# Side-chain replacements in a nanobody designed against a phage-type lysozyme

A catalytic glutamate marks the cleft in which phage-type lysozymes cut bacterial cell walls. The target here was a phage-type lysozyme from Imparidentia, and the binder was a nanobody, with three binding loops (CDR1 to CDR3) on a supporting framework. No experiment stood behind the structures or outcomes; all were computed predictions.

Target sequence: MAWLTASEVDRIKAQLKVDEGFDDKIYLDSVGLRTFGIGHLIKEGDPEYKLEVGTSIGQDRIDSAFVQDFNEAAALTKEIYPECETWPSEVKEIIVNMAFNLGGRLKGFKNLAKALEKRNWTTAADEMKNSKWYGQVKSRGERLVSRMRAVKDK

Starting nanobody: EVQLVESGGGLVQPGGSLTLSCAASGFTFKFYLVAWYRQAPGKKRELVAGIFRDGSTFYMDSVKGRFTISRDNAKNSVYLQMNSLRAEDTAVYYCAALGFRSTPEGVYWGQGTLVTVSS

Predicted starting complex, target first:
Amino acid sequence: MAWLTASEVDRIKAQLKVDEGFDDKIYLDSVGLRTFGIGHLIKEGDPEYKLEVGTSIGQDRIDSAFVQDFNEAAALTKEIYPECETWPSEVKEIIVNMAFNLGGRLKGFKNLAKALEKRNWTTAADEMKNSKWYGQVKSRGERLVSRMRAVKDK
Amino acid sequence: EVQLVESGGGLVQPGGSLTLSCAASGFTFKFYLVAWYRQAPGKKRELVAGIFRDGSTFYMDSVKGRFTISRDNAKNSVYLQMNSLRAEDTAVYYCAALGFRSTPEGVYWGQGTLVTVSS
Repeated sequence: MAWLTASEVDRIKAQLKVDEGFDDKIYLDSVGLRTFGIGHLIKEGDPEYKLEVGTSIGQDRIDSAFVQDFNEAAALTKEIYPECETWPSEVKEIIVNMAFNLGGRLKGFKNLAKALEKRNWTTAADEMKNSKWYGQVKSRGERLVSRMRAVKDK
Repeated sequence: EVQLVESGGGLVQPGGSLTLSCAASGFTFKFYLVAWYRQAPGKKRELVAGIFRDGSTFYMDSVKGRFTISRDNAKNSVYLQMNSLRAEDTAVYYCAALGFRSTPEGVYWGQGTLVTVSS
């Protein structure tokens, strides 16, 4: 997170809250993983690990889980793209949003990585669109691709 | 080319043990949540156990205390140690590499390895 400004962090978090589902109860996601809040996956060691589906989770815990998950997405972005702190803010925000959604799948976007390294934002948008991920996300994918294509900073 | 290859399945008597392995090629497991699923004949595929990028784990109640998931990032592999096997554990076991907030279409799946526990 040290590689992101406070303004960048605020904008990314605000957009993620809109882009992710929200549930103040524990539920099963589409692949059977126990989840709550803003897409937080429950794991051994979490206070919620032994709690049942349908259990209500307080807002303070939802907020702290989201902050933890955001920090993990930002760290993953830096690990995949060591040069990311030099990117225009718009590019940083787009890619961290994708990292939050995709996790490690983001590493598989090899041609996107090449385009980002060359700072070719139009090609980056093309590669984002040329993916199974794009077909899986609806308006989120369209918005992120449009934003990437519109980046004018060299 | 992304591939997940499971191995170690076989026929075992109740109470026996097996170790399943899942090796990845074409991508690096260390960035993924990796999980084992199983599908018994005529049943839906069900989650068994998973291991997060940081090594944190989870298990379904039916296997807690009997199964242990582990990862070896240097070998790009994940393992499922299955002890005290029961007839109900008979299934095809699949290794899956999951993103953080994946849909079923975004999951990389292996081809499966058959485990048969016969009484």

Residues were numbered sequentially along each chain, without an antibody numbering scheme. Each variant was built on, and compared with, the best design so far, called the incumbent.

## 1. Positions 56 and 57

The first variant changed serine 56 to tyrosine and threonine 57 to isoleucine, both in CDR2. Ser56 had rested against target Lys43, while Thr57 had hydrogen-bonded to target Glu44 through both backbone and side chain.

When these replacements entered the binder, predicted affinity fell, and the starting design stayed. No reliable binding arrangement emerged. Isoleucine lacks threonine's hydroxyl, and tyrosine may have crowded the lysine, so either could have been responsible.

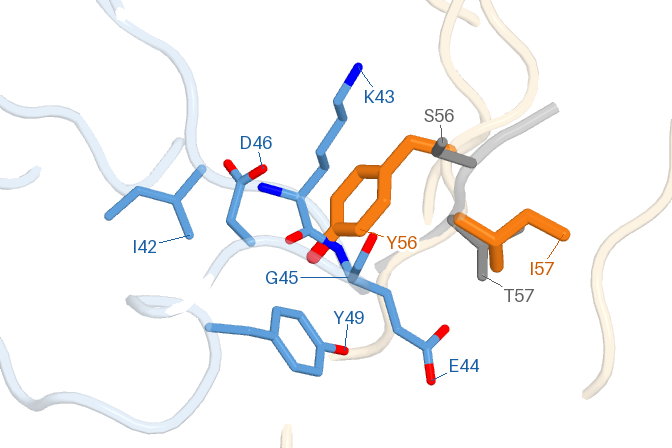
Serine 56 to tyrosine and threonine 57 to isoleucine, overlaid on the earlier pose, with old side chains gray, new ones orange and target residues, including Lys43 and Glu44, blue. Throughout, dashed lines are the polar contacts of just the one model drawn; only those that persist from model to model count as bonds in the text.

## 2. Positions 58 and 99

The replacements were phenylalanine 58 to valine in CDR2 and glycine 99 to serine in CDR3. Phe58 had lain against target Leu33 and Tyr49, and Gly99 had grazed target Leu102, Gly104 and Arg105.

The prediction marked this pair as probably a far better binder, and it became the incumbent. Val58 met target Lys43 and Tyr49, while Ser99 remained peripheral. Binder Leu98 gained contact with target Val31, although CDR1 lost its hydrogen bonds to target Gly104. The smaller valine may have let the nanobody settle differently, but neither replacement was tested alone.

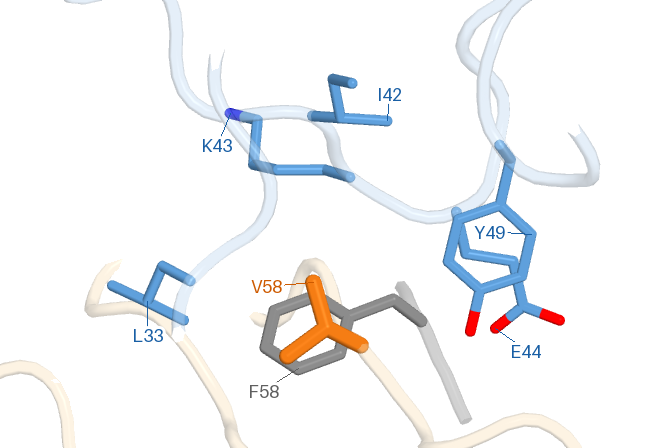
Phenylalanine 58 to valine, with target Leu33, Lys43 and Tyr49.

## 3. Positions 31, 100 and 101

This variant changed phenylalanine 31 to serine in CDR1, with phenylalanine 100 to threonine and arginine 101 to leucine in CDR3. Phe31 had touched target Gly104 and Lys107, and binder Phe100 had touched target Leu41 and Gly103. Arg101 had formed a salt bridge with target Asp69 and hydrogen bonds with target Gly39, Phe100 and Asn101.

By the model's reckoning, the variant bound far more weakly than the incumbent and was discarded. It could not be placed with confidence. Removing aromatic surface and a charge pair together plausibly left too little support.

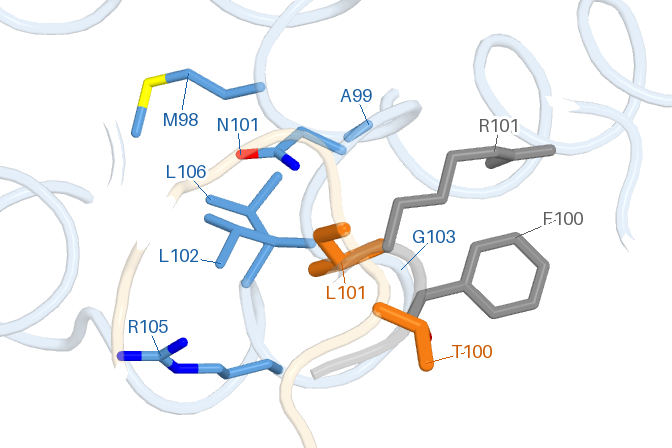
Arginine 101 to leucine and phenylalanine 100 to threonine, overlaid on the earlier pose near target Asn101, Leu102 and Gly103.

## 4. Positions 99, 104 and 106

Within CDR3, the replacements were serine 99 to glycine, proline 104 to asparagine and glycine 106 to proline. Pro104 had sat against target Ser30 and Val31. Ser99 had only brushed target Leu102 and Arg105, as Gly106 had target Gln136.

Following these replacements, the modelled complex was more stable, and all were carried forward. Gly99 made no lasting contact, the Asn104 backbone hydrogen-bonded to target Ser30, and Pro106 took over from binder Leu98 against target Val31. Binder Phe100 and Arg101 also packed more extensively. Relocating the proline, which restricts backbone rotation, may have shaped the loop to the cleft. Ser99 was evidently dispensable in this setting.

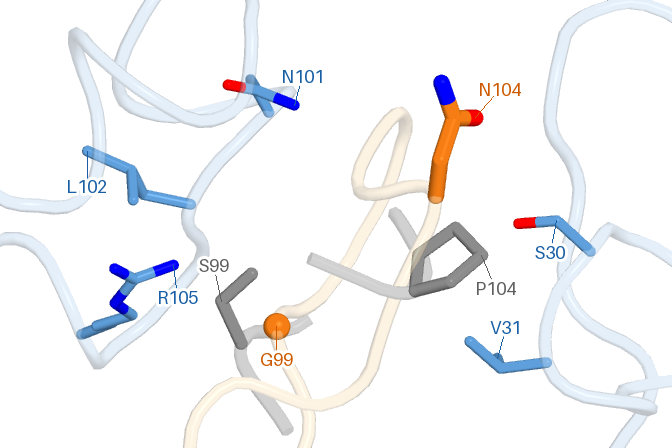
Proline 104 to asparagine and serine 99 to glycine, with target Ser30, Val31, Leu102 and Arg105.

## 5. Positions 102 and 104

Next came serine 102 to lysine and asparagine 104 to glycine, both in CDR3. Ser102 had hydrogen-bonded to target Glu20 and Arg140, and the Asn104 backbone to target Ser30.

With this pair in the binder, predicted affinity fell sharply, and the incumbent stood. No dependable complex was found. Lysine might complement a glutamate, but here it may have been too long, or been repelled by the target arginine. Glycine could also have loosened the loop.

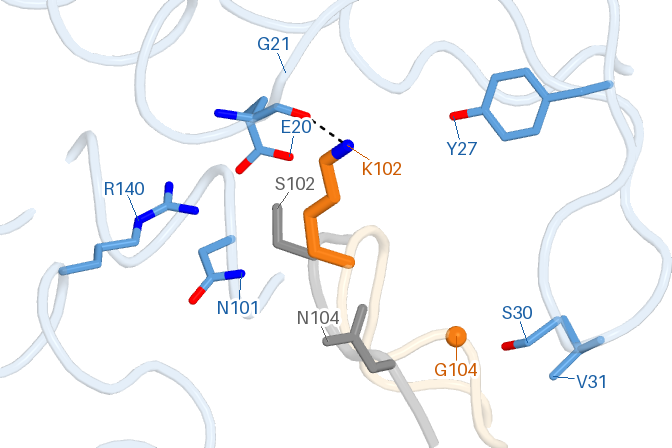
Serine 102 to lysine and asparagine 104 to glycine, overlaid on the earlier pose near target Glu20, Ser30 and Arg140.

## 6. Positions 53 and 100

This variant combined arginine 53 to serine in CDR2 with phenylalanine 100 to serine in CDR3. Arg53 had skimmed target Leu76, whereas the phenylalanine had nestled among target Leu41, Asn101, Leu102 and Gly103.

The computed verdict was that this was probably a much worse binder, and it was dropped. Its position on the target was uncertain. A small polar serine likely could not supply the ring's nonpolar packing, although losing the arginine may also have mattered.

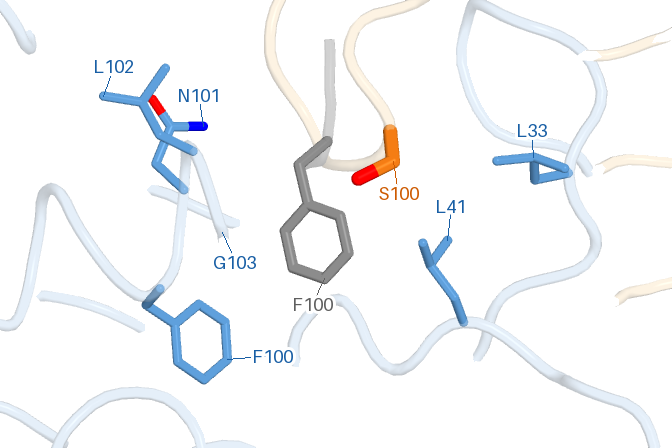
Phenylalanine 100 to serine, overlaid on the earlier pose near target Leu41, Leu102 and Gly103.

## 7. Positions 33 and 104

The replacements were leucine 33 to valine in CDR1 and asparagine 104 to glutamine in CDR3. Binder Leu33 had lightly touched the target's own Leu33, and the Asn104 backbone had bonded to target Ser30.

The model judged this variant a far weaker binder, so the incumbent remained. Val33 made no persistent contact, and Gln104 hydrogen-bonded to target Arg105 instead. Binder Asp61 gained a salt bridge with target Arg34, but binder Tyr37 and Pro106 lost their interactions with target Val31, and binder Arg101 stopped packing against target Gly39. The new polar contacts apparently did not repay these losses.

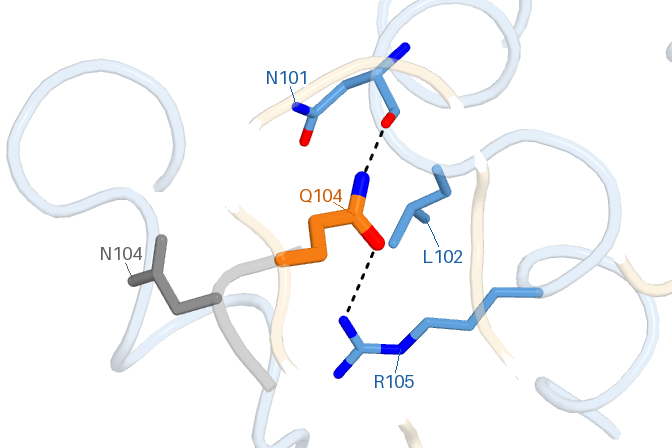
Asparagine 104 to glutamine near target Asn101, Leu102 and Arg105, with the old binder overlaid on the new pose.

## 8. Positions 100, 101 and 105

CDR3 received phenylalanine 100 to leucine, arginine 101 to tyrosine and glutamate 105 to isoleucine. The phenylalanine had adjoined target Leu41 and Gly103. Arg101 had paired with target Asp69 and bonded to the nearby target backbone, while Glu105 had grazed target Ser30 and Val31.

After these replacements, the complex was predicted to be much less stable, and none was kept. No trustworthy pose resulted. Tyrosine cannot reproduce arginine's charge or its array of hydrogen-bond donors, which offered a likely, though unisolated, cause.

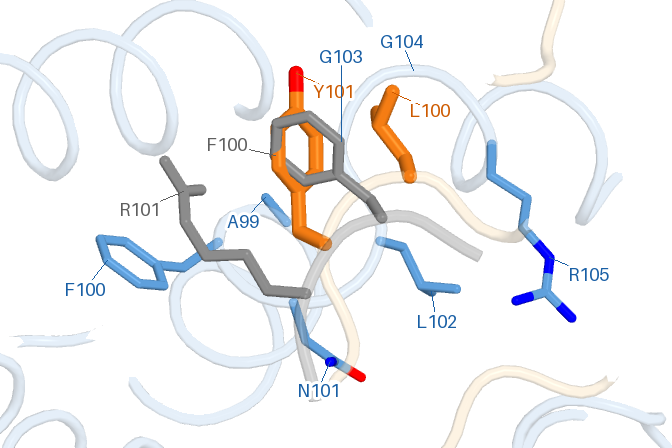
Arginine 101 to tyrosine and phenylalanine 100 to leucine, overlaid on the earlier pose near target Phe100, Asn101 and Gly103.

## 9. Positions 33, 102 and 105

This variant joined leucine 33 to tyrosine in CDR1 with serine 102 to tryptophan and glutamate 105 to isoleucine in CDR3. Ser102 had bonded to target Glu20 and Arg140. The leucine had scarcely reached target Leu33, and the glutamate had brushed target Ser30 and Val31.

Once these entered the binder, computed affinity dropped steeply, and the variant was set aside. Its contacts could not be assigned reliably. Tryptophan plausibly overfilled the polar space that serine had occupied, though the other replacements may have contributed.

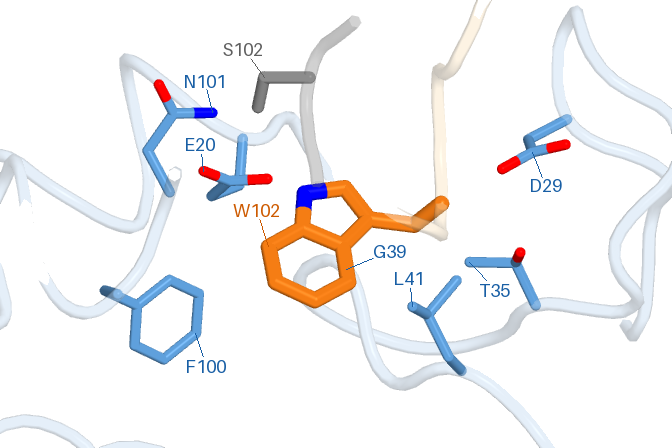
Serine 102 to tryptophan, overlaid on the earlier pose near target Glu20, Asp29 and Asn101.

## 10. Positions 100, 101 and 102

Adjacent CDR3 residues changed: phenylalanine 100 to tryptophan, arginine 101 to glutamine and serine 102 to glycine. Their target partners had included Leu41, Asp69 and Glu20, respectively.

The prediction labelled this probably a far poorer binder, and it was not retained. Trp100 lay against target Asp69, Ala73, Phe100 and Gly103, having left Leu41. Gln101 kept a hydrogen bond to the backbone of target Gly39 but made no salt bridge, and Gly102 only skimmed target Glu20 and Asn101. Fresh packing, including binder Tyr32 against target Gly104, seemingly could not replace the polar network.

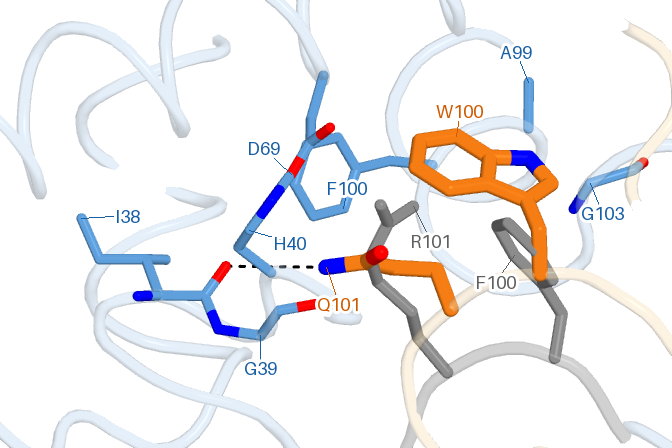
Arginine 101 to glutamine and phenylalanine 100 to tryptophan, with target Gly39, Asp69 and Phe100.

## 11. Positions 98 and 103

The CDR3 replacements were leucine 98 to proline and threonine 103 to tyrosine. Leu98 had grazed target Val31 and Leu33. Thr103 had touched target Gln136 and bonded through its backbone to target Ser30.

By the model's estimate, this variant bound much more weakly than the incumbent, which stayed. The nanobody shifted, leaving Tyr103 against target Leu33 and Pro98 without a steady partner. Binder Tyr37 and Tyr59 lost hydrogen bonds to target Val31 and Tyr49, respectively, and binder Phe100 left target Leu41. Either proline's rigidity or tyrosine's bulk could have forced the move.

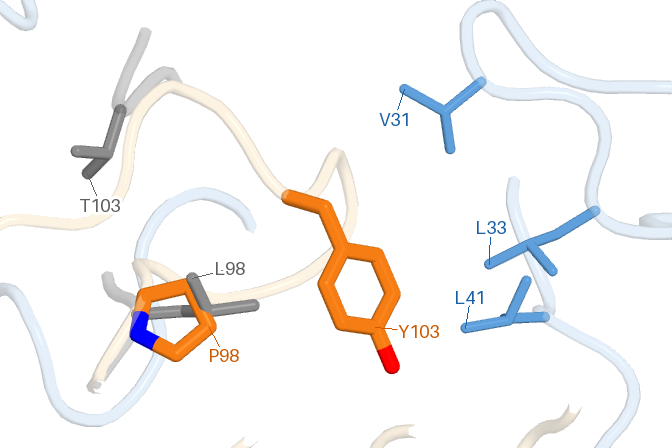
Threonine 103 to tyrosine and leucine 98 to proline near target Val31, Leu33 and Leu41, with the old binder overlaid on the new pose.

## 12. Positions 98, 101 and 102

This variant changed leucine 98 to valine, arginine 101 to asparagine and serine 102 to asparagine in CDR3. Leu98 had lightly met target Val31 and Leu33, Arg101 had paired with target Asp69, and Ser102 had bonded to target Glu20 and Arg140.

Following these replacements, the computed complex was far less stable, and the incumbent was kept. No convincing arrangement appeared. Asparagine, though polar, is short and neutral, so at position 101 it probably could not engage the aspartate as arginine had. The other replacements' share was unknown.

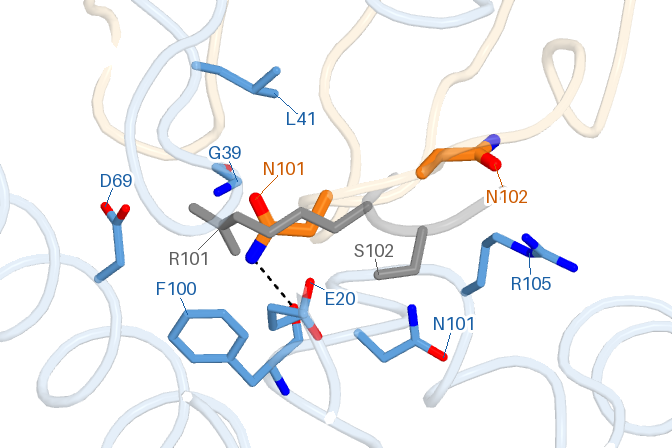
Arginine 101 to asparagine and serine 102 to asparagine, overlaid on the earlier pose near target Glu20, Gly39 and Asp69.

## 13. Positions 56 and 100

Here serine 56 to tyrosine in CDR2 accompanied phenylalanine 100 to leucine in CDR3. The serine had rested on target Lys43, and the phenylalanine on target Leu41 and Asn101 through Gly103.

When both entered the binder, expected affinity fell greatly, and the variant was discarded. The model found no secure placement. Tyr56 had also appeared in the first variant, which suggested crowding near target Lys43 without proving it.

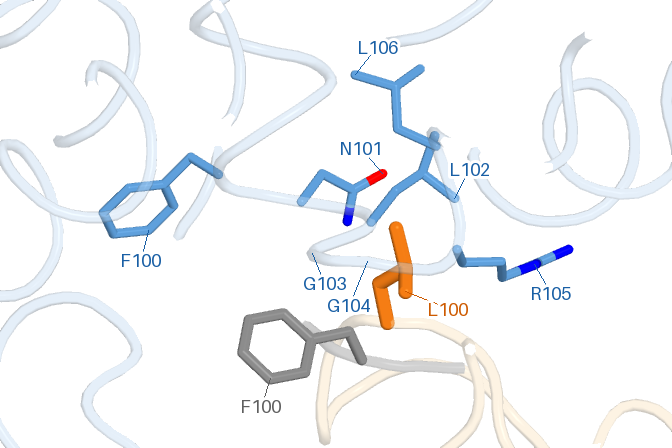
Phenylalanine 100 to leucine, overlaid on the earlier pose near target Asn101, Leu102 and Gly103.

## 14. Positions 98 and 101

The replacements were leucine 98 to alanine and arginine 101 to histidine in CDR3. Leu98 had brushed target Val31 and Leu33, while Arg101 had lain among target Glu20, Gly39, Asp69, Phe100 and Asn101.

The computed assessment was that this was probably a far worse binder, leaving the incumbent in place. Its binding geometry remained unresolved. Histidine is shorter than arginine and mostly uncharged at neutral pH, so it likely forfeited the salt bridge, although the alanine's effect could not be separated.

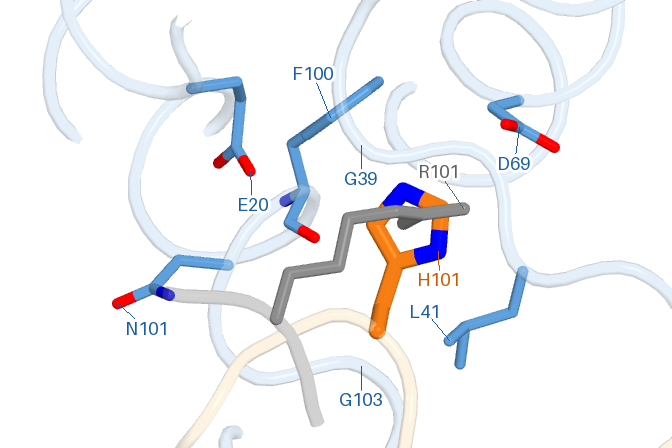
Arginine 101 to histidine, overlaid on the earlier pose near target Gly39, Asp69 and Phe100.

## 15. Positions 100 and 104

This variant changed phenylalanine 100 to leucine and asparagine 104 to aspartate in CDR3. The ring had contacted target Leu41 and Asn101 through Gly103, and the Asn104 backbone had bonded to target Ser30.

By the model's reckoning, it was a stronger binder than the incumbent and replaced it. Leu100 kept contact with target Leu41 and Gly103 and added a hydrogen bond between its backbone and that of target Leu102. Asp104 rested on target Ser30. Binder Ser102 gained packing and a backbone hydrogen bond with target Asn101, while binder Leu98 replaced Pro106 against target Val31.

Leucine may have preserved nonpolar packing while letting the backbones pair, though aspartate could share the credit. Its presence here suggested that the losses in variants 8 and 13 owed more to the accompanying replacements.

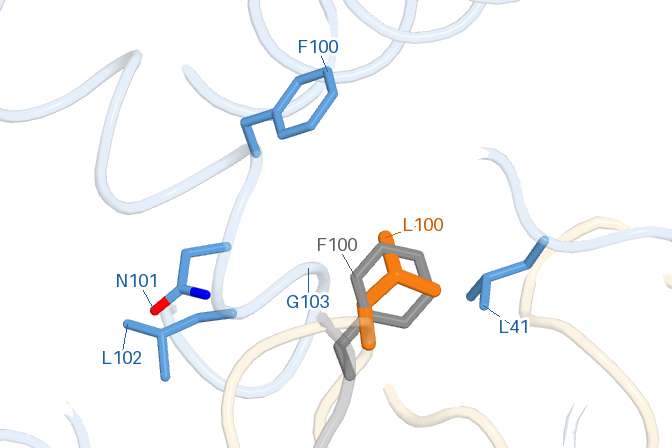
Phenylalanine 100 to leucine, with target Leu41, Leu102 and Gly103.

## The resulting design and the target's preferences

Variant 15 was the best design overall and was predicted to bind far better than the start. It carried phenylalanine 58 to valine, phenylalanine 100 to leucine, proline 104 to aspartate and glycine 106 to proline.

Final nanobody: EVQLVESGGGLVQPGGSLTLSCAASGFTFKFYLVAWYRQAPGKKRELVAGIFRDGSTVYMDSVKGRFTISRDNAKNSVYLQMNSLRAEDTAVYYCAALGLRSTDEPVYWGQGTLVTVSS

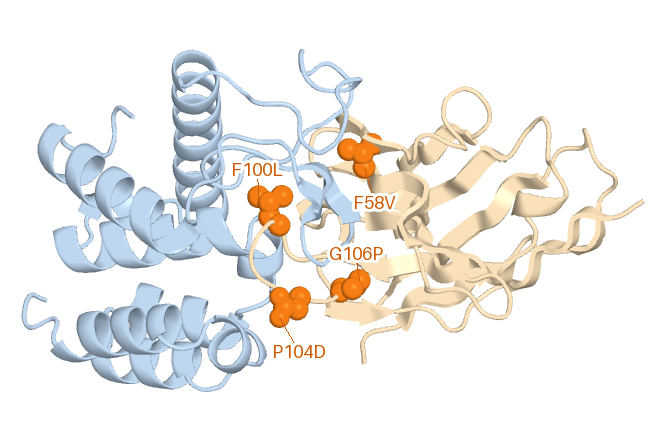
The final complex, with the target pale blue, the binder pale orange and side chains that differ from the start as orange spheres.

The predictions favored a confidently modelled interface centred on CDR3. Binder Arg101 paired with target Asp69 and bonded to the target backbone, flanked by a nonpolar residue at 100 against target Leu41 and a small hydrogen-bonding serine at 102. The favored loop also held threonine at 103, aspartate or asparagine at 104 beside target Ser30, and proline at 106.

Elsewhere, they favored compact binder residues at 56 and 58 against target Lys43, with Thr57 bonding to target Glu44. Binder Phe31 covered target Leu76 and Ile80, and framework Tyr37 bonded to the backbone of target Val31. Binder Arg53 and Glu105 formed salt bridges with target Glu79 and Lys132, respectively.

Because replacements always came in groups, preferences at single positions remained inferences. Within that limit, the predictions argued against replacing binder Arg101 or Ser102, and against small polar residues at 100, tyrosine at 56, and combinations that pulled the nanobody away from target Val31.